# Reshaping a nanobody against a Methylobacterium transcriptional regulator

The starting design is a 124-residue nanobody that sets all three CDR loops against a largely helical patch of a Methylobacterium transcriptional regulator, shown here as what may be a single domain. All structures are modeled, so every effect on binding is a prediction, not a measurement.

Target: MGKASTHPVISKAIRYFGSQALMAKAIGSSQSAISRMLLLEIAVTAEVAVAIDRASSGAVPRWEIRPDLWDQPIRASAKYEVEAHA

Starting nanobody: QVQLVESGGGLVQAGGSLRLSCAASERTSSLRLTGWFRQAPGKEREFVAAILRILDITDYADSVKGRFTISRDNNKNTISLQMNSLKPEDTAVYYCAAIKNNEIGDSVEDFPHWGQGTQVTVSS

Structure prediction before any mutation:
């Protein structure tokens, strides 16, 4: 009776954008493709991982989505460093 | 804490138009996602429309597509809902809701900030 697994990083992205429909528009994909990625039915391509990273301003970074393709940044994972406290 | 105040509700005949406005206590540039929900008597609150701060990307419930338009005005610090071709089924209390840039909820469409609502009544 188990529930099918879902992609935890894609789930985080969907929550960031608010819905699958909003995410689809933000990254230039379709709601169907996002649903399939979430349900582990299709892989997240390198192009899509980059689009998610860029559209989320790094809140959902490509190295979390495809760790086989990108290494986590060594310097405190700090792509999104806050240079000034305003 | 973000305070949201809706205005512009009222009584209108079917086929008419109304424009709802939501004033935010913080700059709209600090709100990652804003939206409108509605609740008719005896029904669950339902999604109406949302706008992402990024590129003003919008989404709508199927029941309102082509009739309603959500927009954001950074100068007035407001989020608006233009409602055209109104139907009696659109009768509800309409709520503005928002998510700040630094908030991610536990579930999809989990909005931590809500207004008090404004009544829209569409007569036939």
């Amino acid at each position: 009776m188990g529930k099918a697994s879902t992609h935890p990083v894609i789930s985080k992205a969907i929550r960031y954008f608010g819905s699958q429909a909003l995410m689809a528009k933000a990254i230039g994909s379709s709601q169907s493709a996002i649903s399939r990625m979430l349900l582990l039915e299709i892989a997240v391509t390198a192009e899509v991982a980059v689009a998610i990273d860029r559209a989320s301003s790094g809140a959902v970074p490509r190295w979390e989505i495809r760790p086989d393709l990108w290494d986590q940044p060594i310097r405190a994972s700090a792509k999104y460093e806050v240079e000034a406290h305003a | 804490q973000v305070q949201l105040v809706e205005s512009g509700g009222g009584l209108v005949q079917a086929g008419g138009s109304l424009r709802l406005s939501c004033a935010a206590s913080e700059r709209t540039s600090s709100l990652r996602l804003t939206g409108w929900f509605r609740q008719a008597p005896g029904k669950e609150r339902e999604f109406v429309a949302a706008i992402l701060r990024i590129l003003d990307i919008t989404d709508y419930a199927d029941s309102v597509k082509g009739r309603f338009t959500i927009s954001r005005d950074n100068n007035k610090n407001t989020i608006s809902l233009q409602m055209n071709s109104l139907k009696p089924e659109d009768t509800a209390v309409y709520y503005c809701a928002a998510i700040k840039n630094n908030e991610i909820g536990d579930s999809v469409e989990d909005f931590p900030h809500w207004g008090q609502g404004t009544q829209v009544t569409v007569s036939s």

Numbering runs sequentially along each chain, not by an antibody scheme. CDR1 meets target Tyr16 and Leu22, CDR2 covers target Phe17, Leu22, Lys25 and Ala26, and CDR3 runs along the target from Ile14 to Ser19. All substitutions are in the nanobody, and each variant is compared with the working design, the best so far.

## 1. Leu52 to Trp

Leu52 in CDR2 rests against target Phe17 and Leu22. With Trp, computed binding drops sharply, and no reliable pose emerges. The indole is probably too large for this space.

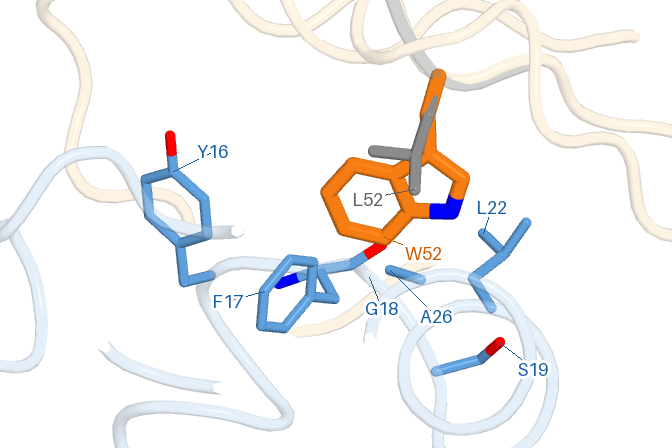
Leu52 to Trp, overlaid on the earlier pose near target Phe17 and Leu22, with the old side chain gray, the new one orange and the target blue. Throughout, dashed lines are the polar contacts of just the one model drawn; the text follows the consensus of the predictions, so the two can differ.

## 2. Leu52 to Met, Ile104 to Val

The same leucine changes together with Ile104 of CDR3, which lies against target Arg15 and Tyr16. Computed binding goes down, and the placement becomes uncertain. Both changes conserve hydrophobicity, so shape may matter, though their effects cannot be separated.

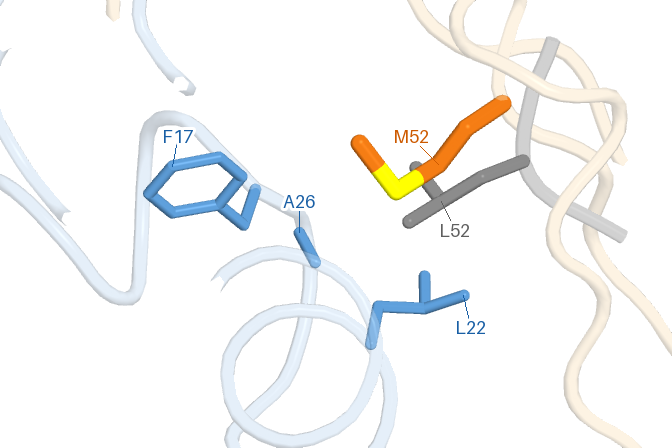
Leu52 to Met beside target Phe17, Leu22 and Ala26.

## 3. Asp59 to Arg

Asp59 in CDR2 touches target Leu22 and forms a salt bridge with target Lys25. Reversing its charge sends computed binding far down, leaving no trustworthy pose. Repulsion from the lysine is a likely cause.

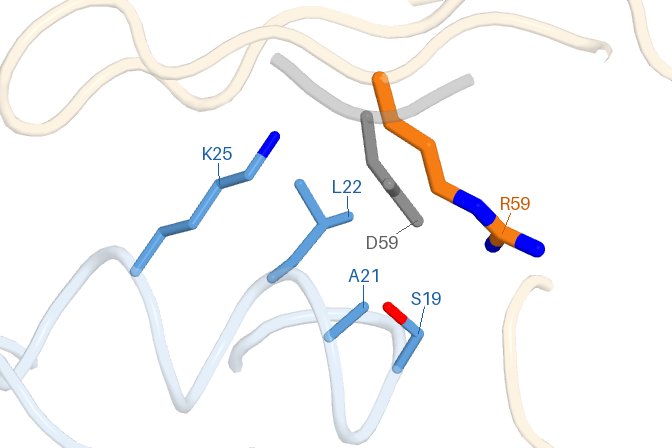
Asp59 to Arg near target Ser19, Leu22 and Lys25.

## 4. Arg32 to Gly, Ser107 to Thr

Arg32 in CDR1 lies against target Tyr16 and hydrogen-bonds to its backbone, while Ser107 in CDR3 only grazes target Arg15. Computed binding falls steeply, without a settled pose. Losing the arginine side chain is the likelier cause, though it is not tested alone here.

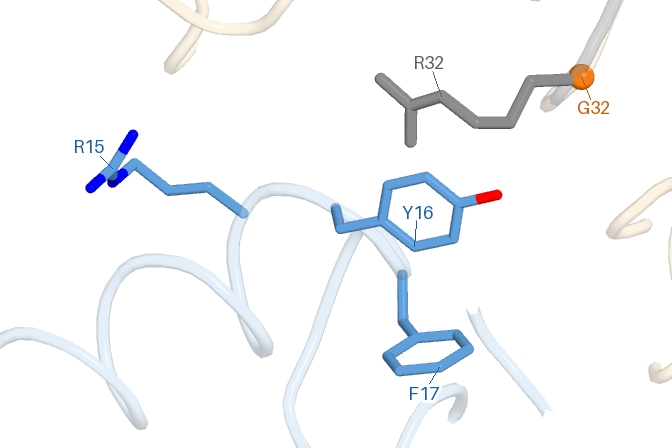
Arg32 to Gly, overlaid on the earlier pose by target Arg15, Tyr16 and Phe17.

## 5. Ile104 to Tyr, Gly105 to Asp

Ile104 contacts target Arg15 and Tyr16, and the Gly105 backbone hydrogen-bonds to that arginine. Computed binding declines, and the model cannot place the nanobody confidently. Added bulk or charge may disturb this turn of CDR3.

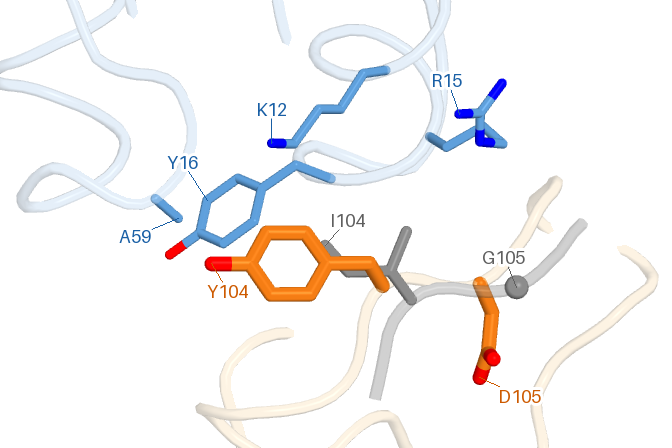
Ile104 to Tyr and Gly105 to Asp near target Lys12, Arg15 and Tyr16.

## 6. Asp59 to Glu, Glu109 to Asp

Asp59 pairs with target Lys25, and Glu109 in CDR3 makes a backbone-to-backbone hydrogen bond with target Gly18. Computed binding is essentially unchanged, so the working design stays.

Glu59 trades the salt bridge for a hydrogen bond to target Ser19 and touches target Ala21 and Leu22. Asp109 has no lasting contact, while the nanobody's Ile54 settles against target Ala55. Gains and losses may cancel.

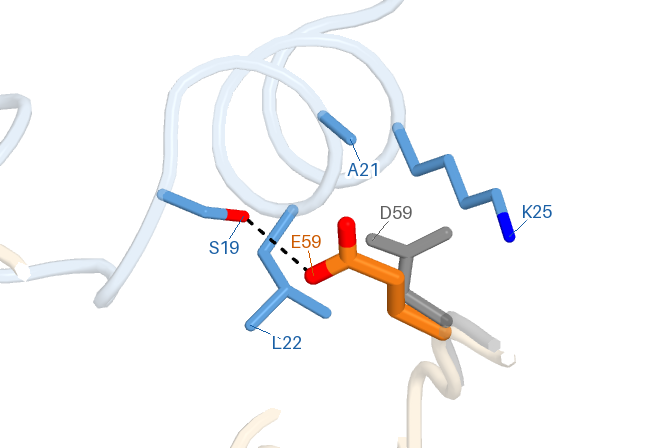
Asp59 to Glu among target Ser19, Ala21, Leu22 and Lys25.

## 7. Arg32 to Tyr

This variant changes only the arginine that bonds to the backbone of target Tyr16. The result is a large fall in computed binding, with no dependable pose. A rigid ring probably cannot reproduce arginine's flexible reach and hydrogen bonding.

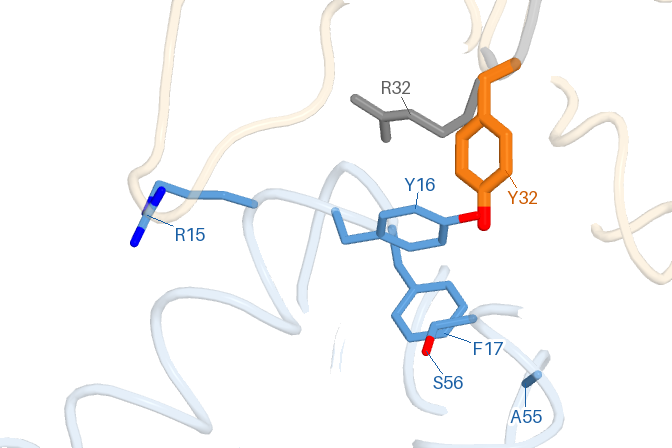
Arg32 to Tyr, overlaid on the earlier pose near target Tyr16, Phe17 and Ala55.

## 8. Leu33 to Ala, Ile57 to Leu

Leu33 in CDR1 touches target Leu22, and Ile57 in CDR2 covers target Lys25 and Ala26. Computed binding goes down a long way, and no convincing pose remains. Alanine may leave a hydrophobic gap, but either change could be responsible.

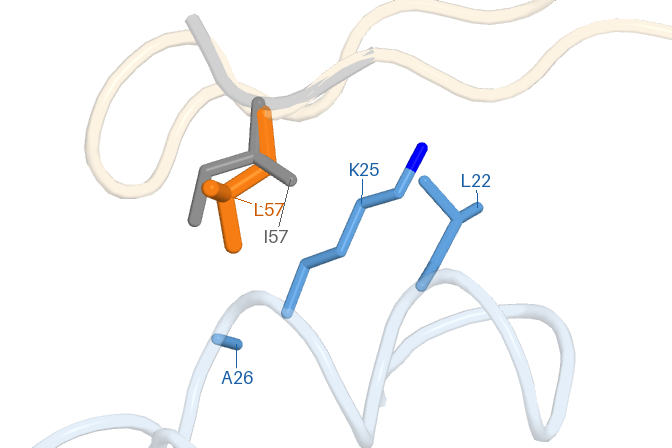
Ile57 to Leu, overlaid on the earlier pose by target Leu22, Lys25 and Ala26.

## 9. Gly105 to Pro

Gly105 holds target Arg15 through a backbone hydrogen bond. Proline raises computed binding greatly, and this variant becomes the working design.

The bond survives, and the nanobody's Val108 now also contacts target Arg15, although Leu52 loses target Leu22. Proline probably stiffens CDR3 in a shape that presents its carbonyl to the arginine.

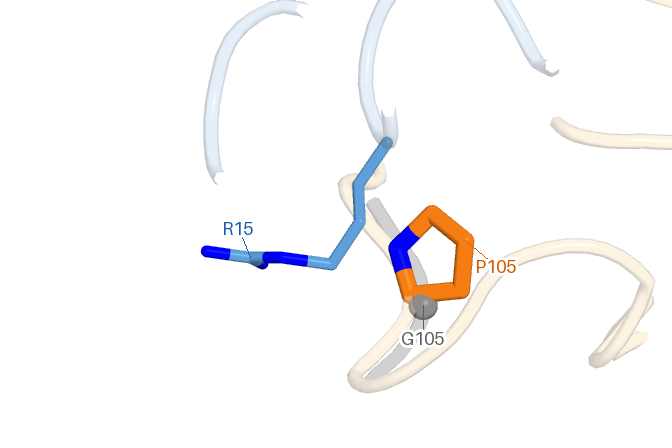
Gly105 to Pro beside target Arg15.

## 10. Thr28 to Leu, Ile57 to Leu

Thr28 in CDR1 makes no regular contact, whereas Ile57 lies over target Lys25 and Ala26. Computed binding goes up, and both substitutions are kept.

Leu28 stays off the target, Leu57 retains both contacts, and Asp59 gains a hydrogen bond to target Ser19. Neither substitution can take sole credit, but tolerance of Leu57 here points toward Ala33 as the problem in variant 8.

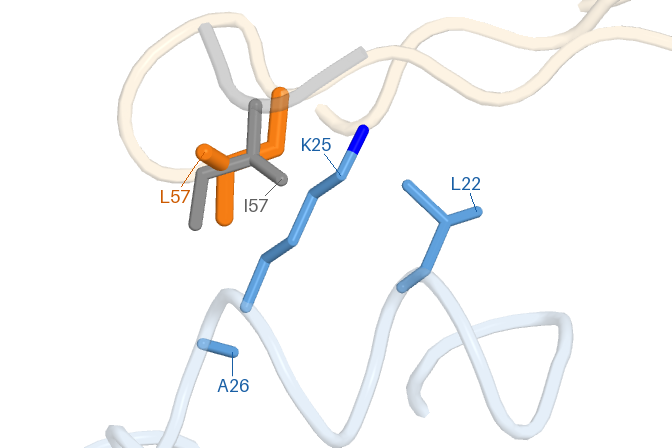
Ile57 to Leu against target Lys25 and Ala26.

## 11. Ile104 to Trp, Pro105 to Asp

Ile104 now touches target Lys12, Arg15 and Tyr16, and Pro105 bonds to Arg15. Computed binding drops heavily.

Trp104, Asp105 and Val108 all lose target Arg15, while the nanobody's Asp106 picks up a backbone bond to it and a contact with target Lys12. The loop seems to shift. As in variant 5, an aromatic paired with aspartate fares poorly despite the nearby positive charges.

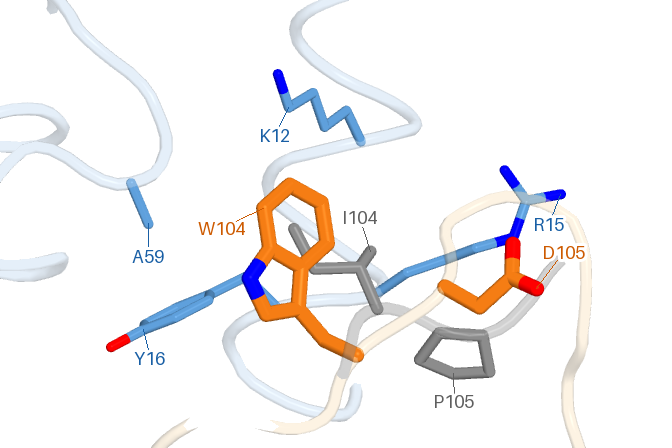
Ile104 to Trp and Pro105 to Asp near target Lys12, Arg15 and Tyr16.

## 12. Ile54 to Leu, Ile99 to Val

Ile54 in CDR2 only brushes target Tyr16, Phe17 and Ala55, and Ile99 in CDR3 has no stable contact. Computed binding rises, so the pair carries forward.

Leu54 nestles against target Ala26 and Ala55, while Val99 remains off the target. Leucine's more distant branch point may help it reach the alanines, though Val99 could contribute indirectly.

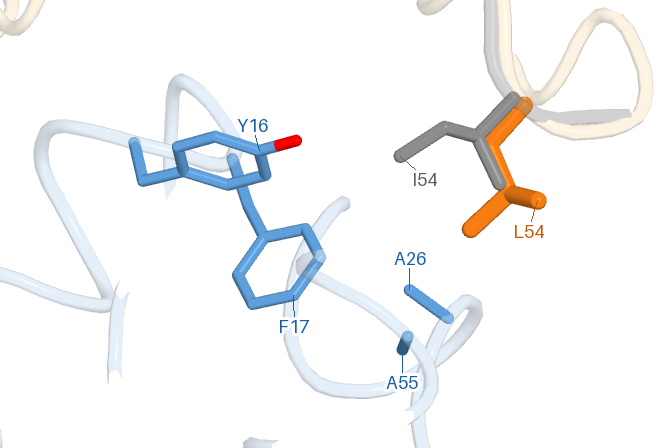
Ile54 to Leu near target Phe17, Ala26 and Ala55.

## 13. Arg32 to Glu, Leu54 to Tyr

Arg32 bonds to the backbone of target Tyr16, and Leu54 touches target Ala26 and Ala55. Together, the substitutions bring computed binding down sharply.

Tyr54 keeps both contacts. Glu32 still touches and hydrogen-bonds to target Tyr16, but the bond to its backbone is gone, and Val108 loses target Ile14. A carboxylate cannot donate to a carbonyl, which may explain part of the loss.

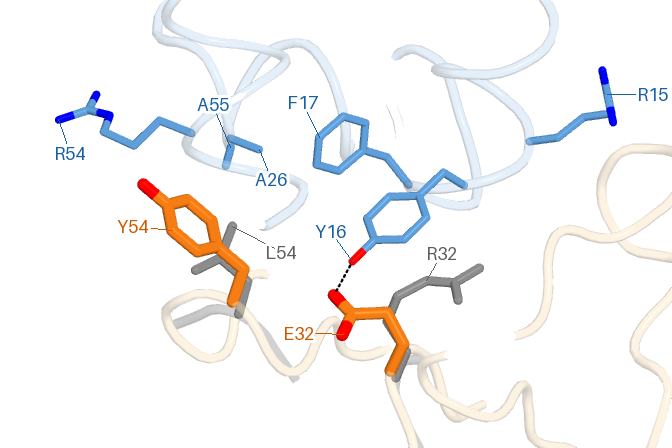
Arg32 to Glu and Leu54 to Tyr near target Tyr16, Ala26 and Ala55.

## 14. Ser107 to Val, Phe111 to Tyr

In CDR3, Ser107 skims target Arg15 and Phe111 makes no persistent contact. Computed binding goes up, and both join the working design.

Val107 still only skims the arginine, Tyr111 stays clear, and Val108 loses a contact with target Gly18. The contacts do not explain the gain.

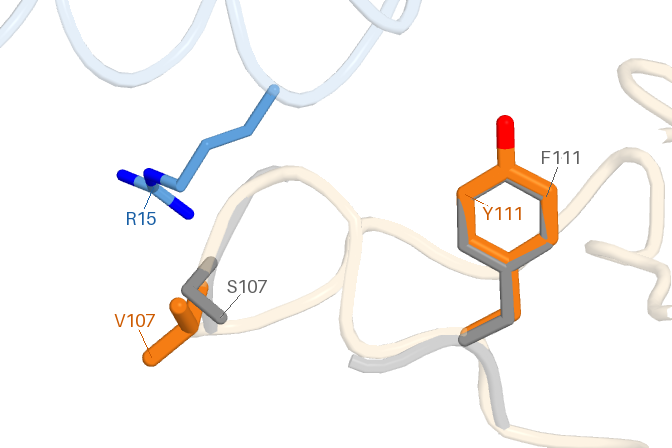
Ser107 to Val and Phe111 to Tyr, shown with target Arg15.

## 15. Thr58 to Pro, Asp59 to Leu

The backbone of Thr58 in CDR2 bonds to target Lys25. By now Asp59 bonds to target Ser19 and touches target Leu22, without its salt bridge. Computed binding falls markedly.

Pro58 preserves the backbone bond, but Leu59, lying against target Ala21 and Leu22, cannot bond to the serine. Leu54 loses both target alanines, while Leu55 gains target Ala26 and Leu33 gains target Phe17. Either substitution may have displaced CDR2.

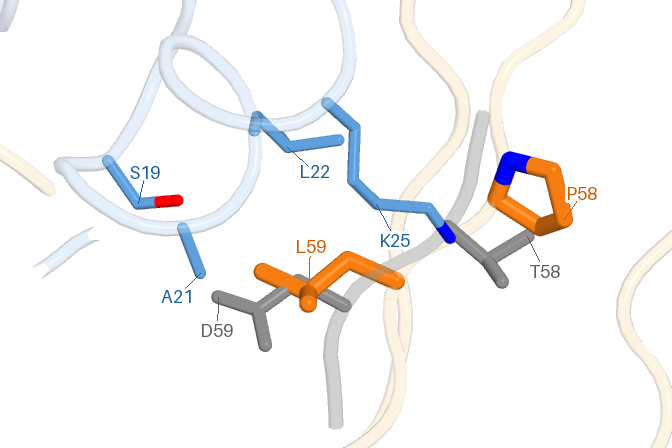
Thr58 to Pro and Asp59 to Leu near target Ser19, Leu22 and Lys25.

## 16. Leu52 to Tyr, Leu54 to Phe

Leu52 contacts target Phe17, and Leu54 contacts target Ala26 and Ala55. With two aromatics, computed binding goes down.

Tyr52 touches target Tyr16 and Phe17 and bonds to the backbone of target Ala55, and Leu33 gains target Phe17. Phe54, however, leaves the alanines and merely grazes target Tyr16. The rings may crowd each other.

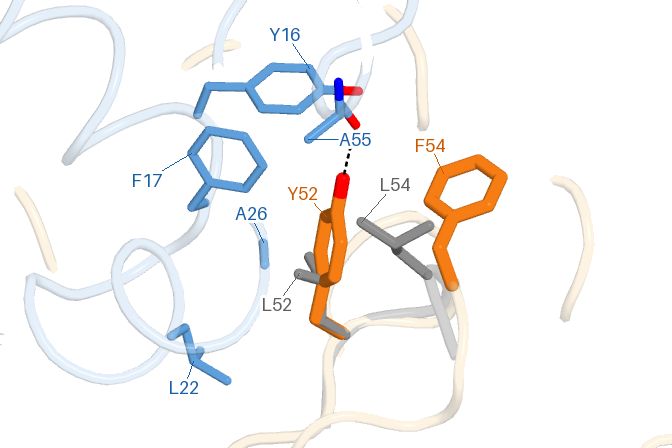
Leu52 to Tyr and Leu54 to Phe near target Tyr16, Phe17, Ala26 and Ala55.

## What the target favors

The best design is variant 14, with a confidently modeled interface and computed binding far above the start. It carries Leu28, Leu54, Leu57, Val99, Pro105, Val107 and Tyr111.

Final nanobody: QVQLVESGGGLVQAGGSLRLSCAASERLSSLRLTGWFRQAPGKEREFVAAILRLLDLTDYADSVKGRFTISRDNNKNTISLQMNSLKPEDTAVYYCAAVKNNEIPDVVEDYPHWGQGTQVTVSS

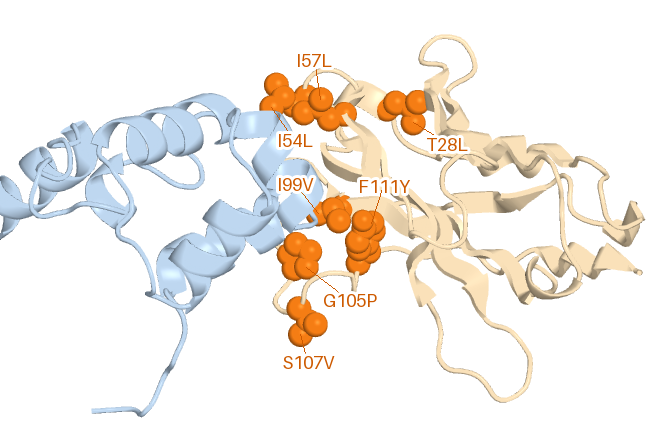
The final complex, with the target pale blue, the nanobody pale orange and changed side chains as orange spheres.

The predictions favor medium aliphatic side chains over the target's hydrophobic patch: Leu52 on target Phe17, Leu54 on target Ala26 and Ala55, and Leu57 on target Lys25 and Ala26. Around target Arg15, they favor Ile104 and Val108 for packing, and Pro105, the clearest single gain, for a backbone hydrogen bond.

The preferred polar anchors are Arg32, bonding to the backbone of target Tyr16, the Thr58 backbone at target Lys25, and an acid at nanobody position 59 near target Ser19.

In the nanobody, the predictions argue against replacing Arg32, a positive charge at 59 and aromatics at 52. On the evidence of paired substitutions only, they also disfavor aromatics at 54 or 104, Asp105, Ala33, and Pro58 with Leu59.